# Fitting a nanobody to a RelE/ParE family toxin

The starting design is a nanobody that rests all three of its binding loops, the CDRs, against a helical, glutamate-rich surface. Its target is a RelE/ParE family toxin from a type II toxin-antitoxin system of Gammaproteobacteria. Every structure and binding effect here is predicted by computer, not measured at the bench.

Target sequence: MSYFFHPAAEAEYLESIAYYESKRPGLGATYLGEFERAMEAICESPHRNPVERRPDVRRMRMKRFPFTVLYREKANIVQVLAVAHNRRRPQYWLGRL

Starting nanobody: QVQLQESGGGLVQAGGSLRLSCAASGTDSLIIRMGWYRQAPGKEREFVAAITISGRTNYADSVKGRFTISRDNAKNTVYLQMNSLKPEDTAVYYCAVRALDVPPASSENYWGQGTQVTVSS

Predicted structure:
Amino acid sequence: MSYFFHPAAEAEYLESIAYYESKRPGLGATYLGEFERAMEAICESPHRNPVERRPDVRRMRMKRFPFTVLYREKANIVQVLAVAHNRRRPQYWLGRL
Amino acid sequence: QVQLQESGGGLVQAGGSLRLSCAASGTDSLIIRMGWYRQAPGKEREFVAAITISGRTNYADSVKGRFTISRDNAKNTVYLQMNSLKPEDTAVYYCAVRALDVPPASSENYWGQGTQVTVSS
């Protein structure tokens, strides 16, 4: 199964990579790698993870970084709705539905 | 501005091997994805292989098991080892990279000029 980003989610993802790379060389690459592992798990079993907002928005925590991937599956494709720092206001991404 | 220098193309007999290289230079931008596309005469450009800065790879089905992509992050260089070459692999091979600038984060895609690979039977 493949995935695509909501534009605002992609912006969050790119900003986070740049942020971590600015803190230490190579840390942005590590962040990117953990996101790719999360997406691999999501795309393998998109309904395994807990529901964040009914009926179809689910969440998966990224390893090593304080981020959560918010997504939904439609028509055998996963849409990434947010790549959210865990301290962000809950469900700030509602406007992306 | 990212500048791309491709090398390694040429003429080879079927069953042979070639190794393509592409070096990215001219910027301190983070090169988050590097890869190869190809275009045969009269056909659309098609994806061949890509590798991310974290080392995860993706291949087109037509090249799986024959081609291997790798990168040297210190040199910002991507390689494509092409084994068991077939006449259908004949194409211009283009290097492509995605570069990320730091805040505000933005990304751009850059393309090389292409290198000819010709596989004779």
């Amino acid at each position: 199964m493949s995935y695509f980003f909501h534009p605002a989610a992609e912006a969050e993802y790119l900003e986070s990579i740049a942020y971590y790379e600015s803190k230490r060389p190579g840390l942005g690459a590590t962040y990117l790698g953990e996101f790719e592992r999360a997406m691999e798990a999501i795309c393998e079993s998109p309904h395994r993870n807990p529901v964040e907002r009914r009926p179809d928005v689910r969440r998966m925590r990224m390893k090593r970084f304080p981020f959560t991937v918010l997504y939904r599956e439609k028509a055998n494709i996963v849409q990434v709705l947010a790549v959210a720092h865990n301290r962000r206001r809950p469900q700030y991404w509602l406007g992306r539905l | 501005q990212v500048q791309l220098q491709e090398s390694g193309g040429g003429l080879v007999q079927a069953g042979g091997s070639l190794r393509l290289s592409c070096a990215a230079s001219g910027t301190d931008s983070l090169i988050i994805r590097m890869g190869w596309y190809r275009q045969a005469p009269g056909k659309e450009r098609e994806f061949v292989a890509a590798i991310t800065i974290s080392g995860r790879t993706n291949y087109a089905d037509s090249v799986k098991g024959r081609f291997t992509i790798s990168r040297d992050n210190a040199k910002n260089t991507v390689y494509l080892q092409m084994n068991s070459l077939k006449p259908e692999d004949t194409a211009v091979y283009y290097c492509a990279v995605r570069a990320l600038d730091v805040p505000p984060a933005s990304s751009e895609n850059y393309w090389g000029q292409g290198t000819q690979v010709t596989v004779s039977s």

Numbering runs sequentially along each chain. In CDR1, L30 lies against target E21 and I32 against target L32. In CDR2, I53 touches target A29 and L32, T52 and S54 hydrogen-bond to target E36, and R56 forms salt bridges with target E36 and E40. In CDR3, R98 pairs with target E10, L100 covers target L14, I17 and A18, and A105 meets target L14 and E15.

Each round mutates the running best, initially this design. Mutated positions always belong to the nanobody.

## Round 1: S54->W and P103->W

Problem: True or false: these two tryptophans would favor predicted binding.

Solution: False; they strongly disfavor it. S54 hydrogen-bonds to target E36, while P103 has no lasting contact. The variant finds no reliable pose. Crowding at 54 is plausible, but the two effects cannot be separated.

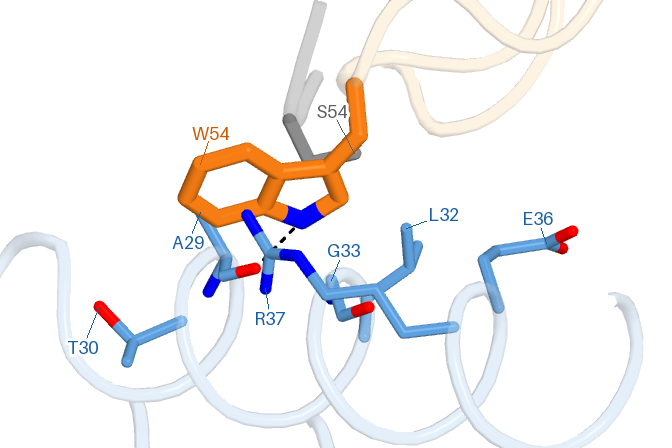
S54->W near target A29, L32, G33 and E36, with the old side chain gray, the new one orange and the target blue. In every panel, a dashed line is a polar contact in that particular model; only those that persist from model to model count as bonds in the text.

## Round 2: S54->N

Problem: Is this variant worth pursuing for binding?

Solution: No, it is predicted to bind far worse. Asparagine trades serine's hydrogen bond to target E36 for one to the backbone of target A29. It still finds a partner, so its extra bulk may be the trouble.

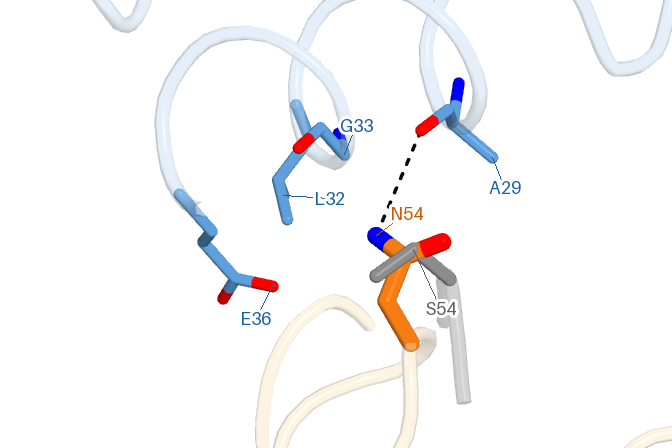
S54->N beside target A29, L32, G33 and E36.

## Round 3: S54->G and S107->E

Problem: Would you expect this pair to help the nanobody engage the target?

Solution: No, it should hinder engagement greatly. G54 gives up the bond to target E36, and E107 loses serine's faint touch on target L14. A105 lets go of target E15, while R56 picks up target Y3. Added negative charge may suit this acidic surface poorly, though neither mutation is isolated here.

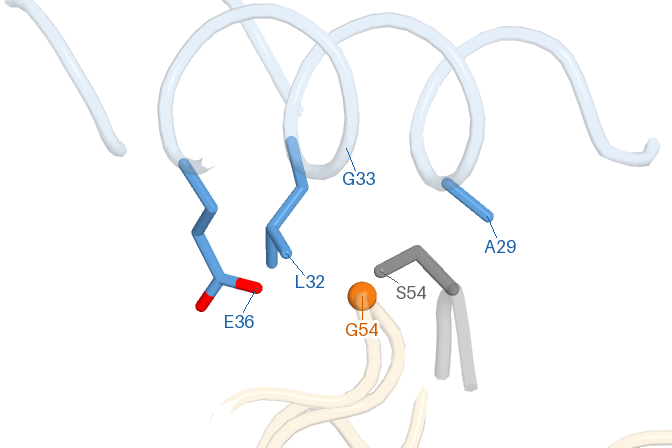
S54->G with target A29, L32, G33 and E36.

## Round 4: L30->E and R56->A

Problem: True or false: this pair would favor modelled binding.

Solution: False; it is far less favorable, and no dependable pose emerges. The pair puts a carboxylate where leucine lay against target E21 and removes arginine's salt bridges to target E36 and E40. Repulsion at 30 is a reasonable but unproven suspect.

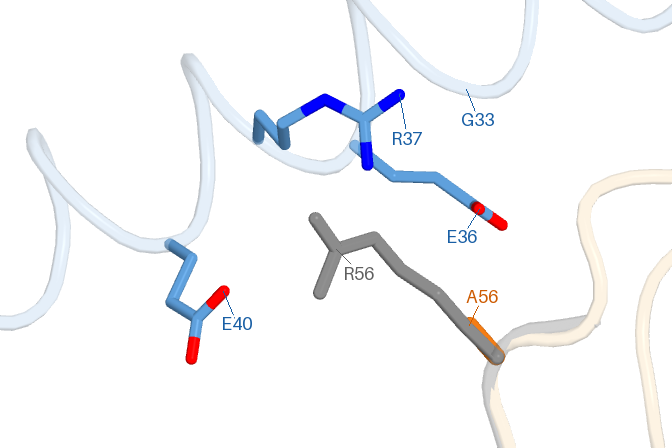
R56->A overlaid on the earlier pose, near target E36, R37 and E40.

## Round 5: S54->T

Problem: Does this variant merit pursuing?

Solution: No, its predicted binding is far worse. Threonine retains the hydroxyl that serine offers target E36, yet the complex has no convincing pose. The likely inference is that even an added methyl group crowds this spot.

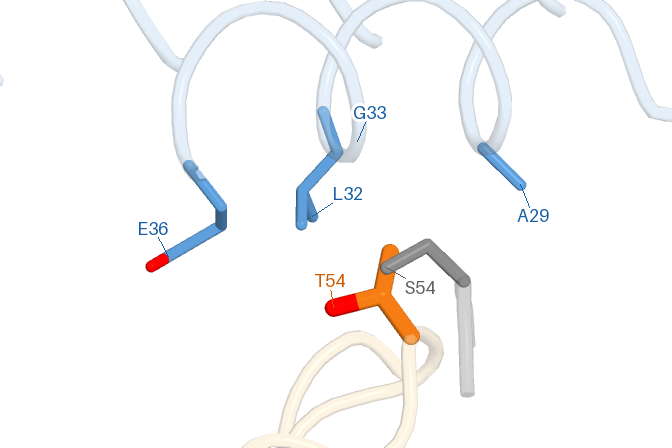
S54->T near target A29, L32, G33 and E36.

## Round 6: R56->E

Problem: Would you expect this mutation to help engagement?

Solution: No, it should be a large hindrance. Arginine pairs with target E36 and E40, whereas glutamate leaves the nanobody without a trustworthy pose. Bringing another negative charge to those two acids probably causes repulsion.

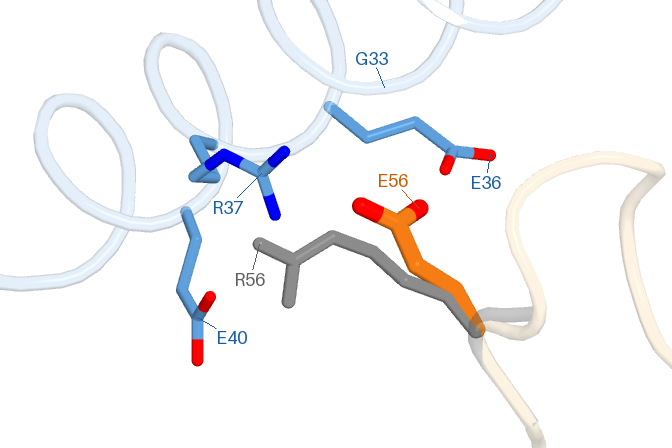
R56->E overlaid on the earlier pose, beside target E36, R37 and E40.

## Round 7: R56->Q and V102->M

Problem: True or false: relative to the running best, this pair would favor binding.

Solution: False; it is predicted to disfavor binding. Q56 still leans on target E36 but forms neither salt bridge. M102, like valine, only grazes target A18. Either mutation could be responsible, and the starting design remains the running best.

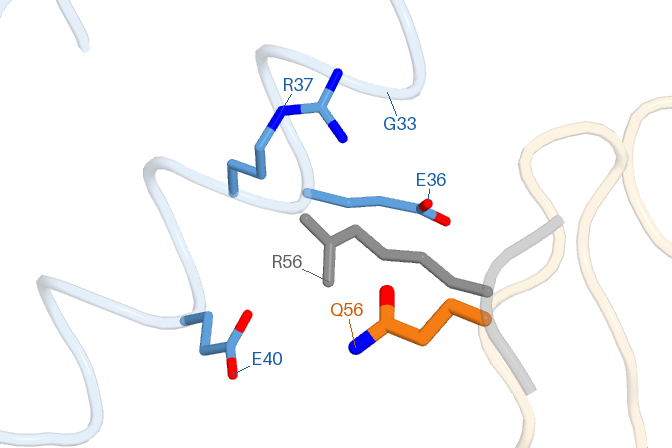
R56->Q with target E36, R37 and E40.

## Round 8: P104->T

Problem: Is this CDR3 variant worth pursuing?

Solution: Yes, it is predicted to bind far better and becomes the running best. Proline only brushes target E15, and threonine has no stable contact at all. The gains lie elsewhere: R98 now rests on target L14, and V102 reaches target E21 and S22, although A105 loses its backbone hydrogen bond to target E15. Removing proline's rigid ring may let the loop settle more closely along the helix.

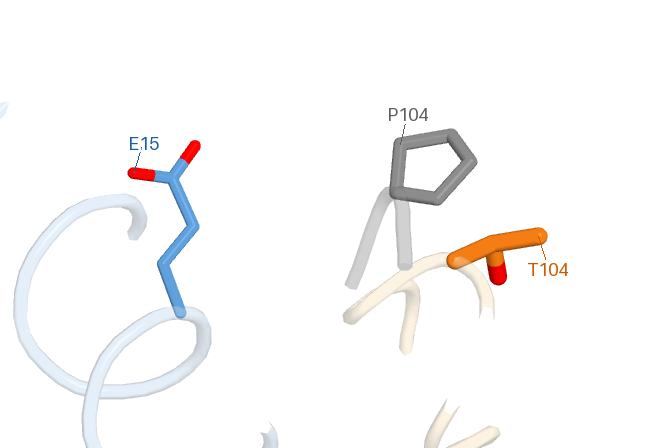
P104->T near target E15.

## Round 9: S54->G

Problem: Would you expect this mutation, by itself, to help engagement?

Solution: No, predicted engagement is about the same, so S54 stays. Glycine loses the hydrogen bond to target E36 and just skims target L32, G33 and E36. Small size therefore seems to matter more here than the bond. This also casts suspicion on S107->E in round 3, though the background has since changed.

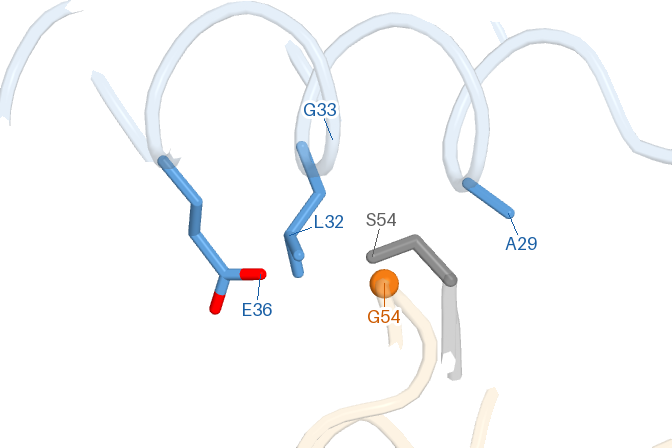
S54->G alongside target A29, L32, G33 and E36.

## Round 10: V102->R

Problem: True or false: arginine here would favor predicted binding.

Solution: False; it strongly disfavors it. Valine sits against target A18, E21 and S22, while arginine holds no lasting contact. Despite the nearby acid, this site appears to prefer compact nonpolar packing to a long, charged chain.

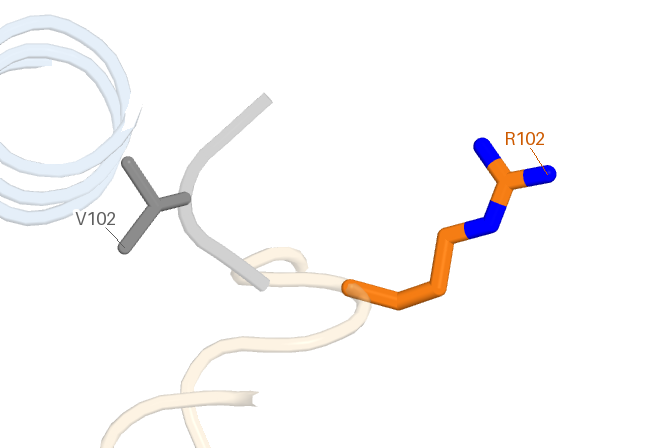
V102->R with the old binder overlaid on the new pose and no target residue near enough to draw.

## Round 11: T52->S and V102->I

Problem: Is this double variant worth pursuing?

Solution: Yes, it is predicted to bind better, and both mutations join the running best. S52 keeps the hydrogen bond to target E36 without threonine's packing against it. I102 covers the same target A18, E21 and S22 as valine. Isoleucine may fill that patch more fully, but neither mutation can claim the credit alone.

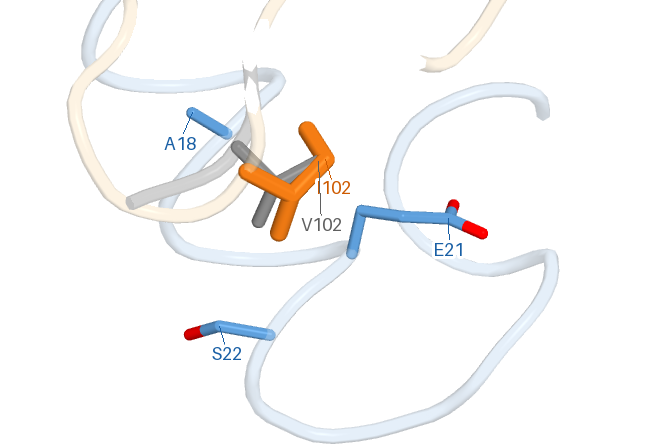
V102->I beside target A18, E21 and S22.

## Round 12: S52->D and L100->M

Problem: Would you expect these mutations to help engagement?

Solution: No, they should hinder it severely, and the pose becomes uncertain. Aspartate puts an acid where serine hydrogen-bonds to target E36. Methionine replaces the branched leucine lying on target L14, I17 and A18. Repulsion, poorer fit or both could explain the loss.

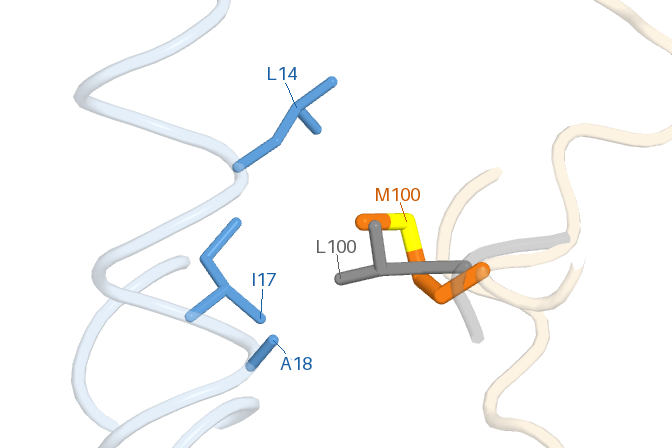
L100->M overlaid on the earlier pose, with target L14, I17 and A18.

## Round 13: L30->P and S107->A

Problem: True or false: this pair would favor computed binding.

Solution: False; it disfavors it. P30 keeps little of leucine's contact with target E21. A107 sits more firmly on target L14 than serine does, but R98 loses its own contact there. The new packing apparently fails to offset the losses, and each mutation's share is unknown.

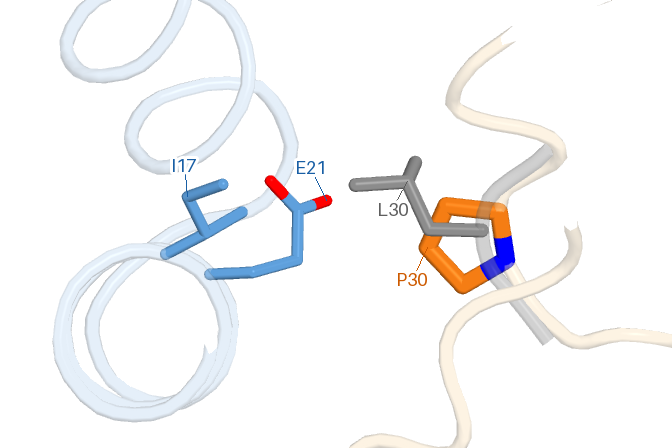
L30->P near target I17 and E21.

## Round 14: S52->G and I53->H

Problem: Does this CDR2 variant deserve pursuing?

Solution: No, it is predicted to bind far worse. G52 loses the hydrogen bond to target E36. H53 retains isoleucine's contacts with target A29 and L32, and the backbones of 53 and 54 now bond to target E36. However, L30 moves from target E21 to A29, R56 stops packing against target E36, and R98 leaves target L14. Together, the mutations seem to shift the nanobody into a poorer fit.

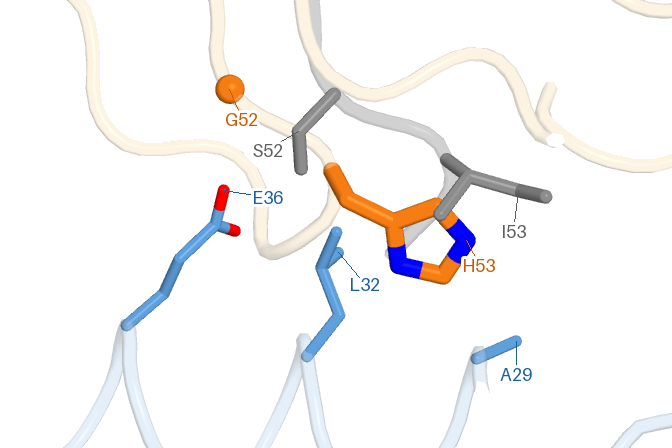
I53->H and S52->G with target A29, L32 and E36.

## Round 15: L30->I and L100->Y

Problem: Would you expect this pair to aid engagement?

Solution: No, it should hinder engagement greatly, with no credible pose remaining. Isoleucine moves the branch point of the side chain facing target E21. Tyrosine brings a large ring to leucine's place on target L14, I17 and A18. The ring is the more drastic change, but its role is not isolated.

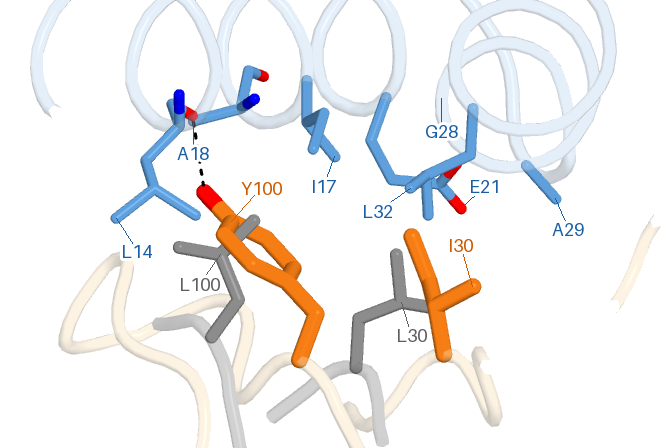
L100->Y and L30->I among target L14, I17, A18, E21, A29 and L32.

## Round 16: R56->K

Problem: True or false: lysine here would favor predicted binding.

Solution: False; it is essentially unaffected, and R56 stays. In the running best, arginine leans on target E36 and forms a salt bridge with target E40. Lysine keeps only the former contact, suggesting that the bridge contributes little.

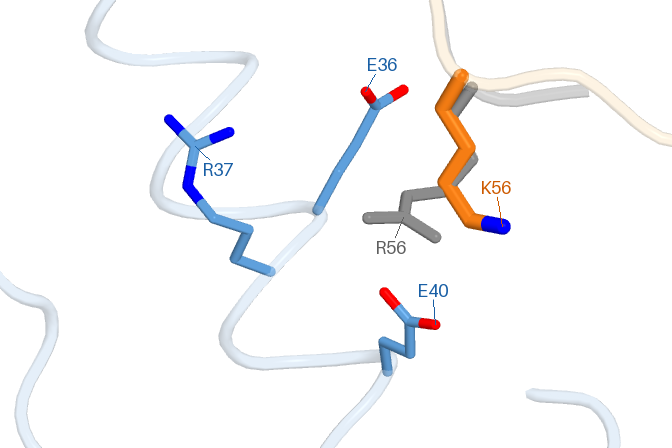
R56->K beside target E36, R37 and E40.

## Round 17: L100->R

Problem: Is this single variant worth pursuing?

Solution: No, its predicted binding is far worse, with no reliable pose. Leucine covers the nonpolar patch of target L14, I17 and A18, where a charged group would probably be costly to bury. This mutation stands alone, so position 100 itself is sensitive.

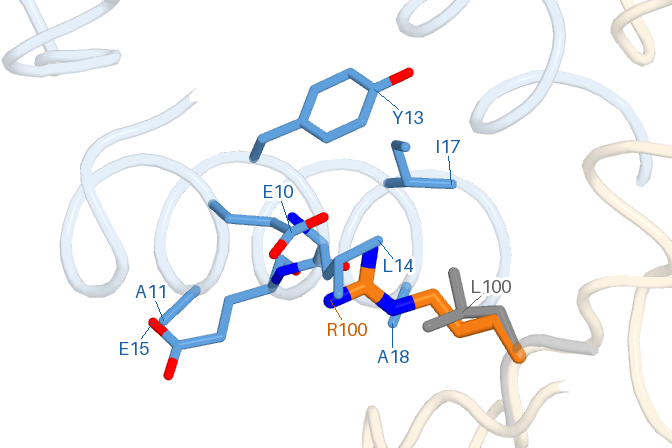
L100->R overlaid on the earlier pose, near target E10, L14, E15, I17 and A18.

## Round 18: R56->S

Problem: Would you expect serine here to help engagement?

Solution: No, modelled engagement seems about unchanged, and R56 is retained. Serine drops the salt bridge to target E40 and scarcely reaches target E36. In this background, neither length nor positive charge appears necessary, so round 6 probably reflects added repulsion more than lost attraction.

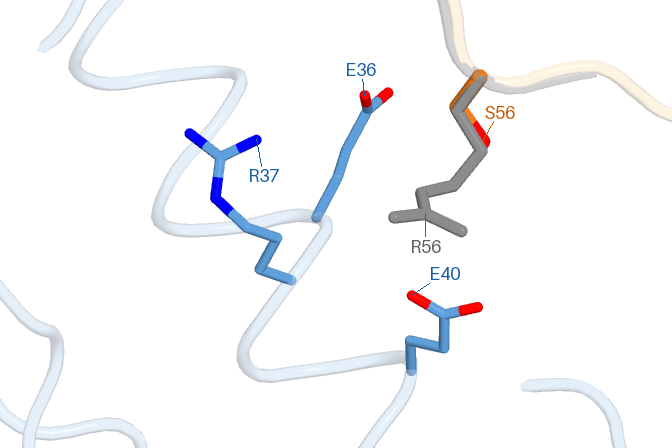
R56->S near target E36, R37 and E40.

## What this target wants from a binder

The best design overall comes from round 11 and carries T52->S, V102->I and P104->T. It is predicted to bind far better than the start, with a confidently modelled interface.

Final nanobody: QVQLQESGGGLVQAGGSLRLSCAASGTDSLIIRMGWYRQAPGKEREFVAAISISGRTNYADSVKGRFTISRDNAKNTVYLQMNSLKPEDTAVYYCAVRALDIPTASSENYWGQGTQVTVSS

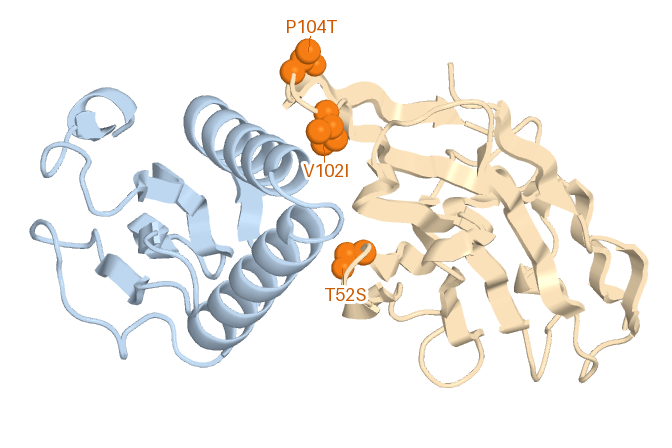
The final complex, with the target pale blue, the nanobody pale orange and the side chains that differ from the start as orange spheres.

In CDR3, the predictions favor branched nonpolar side chains: leucine at 100 on target L14, I17 and A18, and isoleucine or valine at 102 on target A18, E21 and S22. Threonine at 104 gives the largest gain, apparently by letting other residues reach the helix. R98 pairs with target E10, and A105 meets target L14 and E15, though neither is mutated.

In CDR1 and CDR2, the favored design keeps L30 against target E21 and I32 and I53 around target L32. Position 52 offers target E36 a small hydroxyl side chain. Position 54 needs to stay tiny, serine or glycine, while 56 accepts arginine, lysine or serine in the final design.

The predictions argue against anything larger than serine at 54, arginine at 100 or 102, and glutamate at 56. Acids at 30, 52 and 107 are also suspect, although each appears only alongside another mutation. Acidic as this surface is, the predictions favor close fit over added positive charge.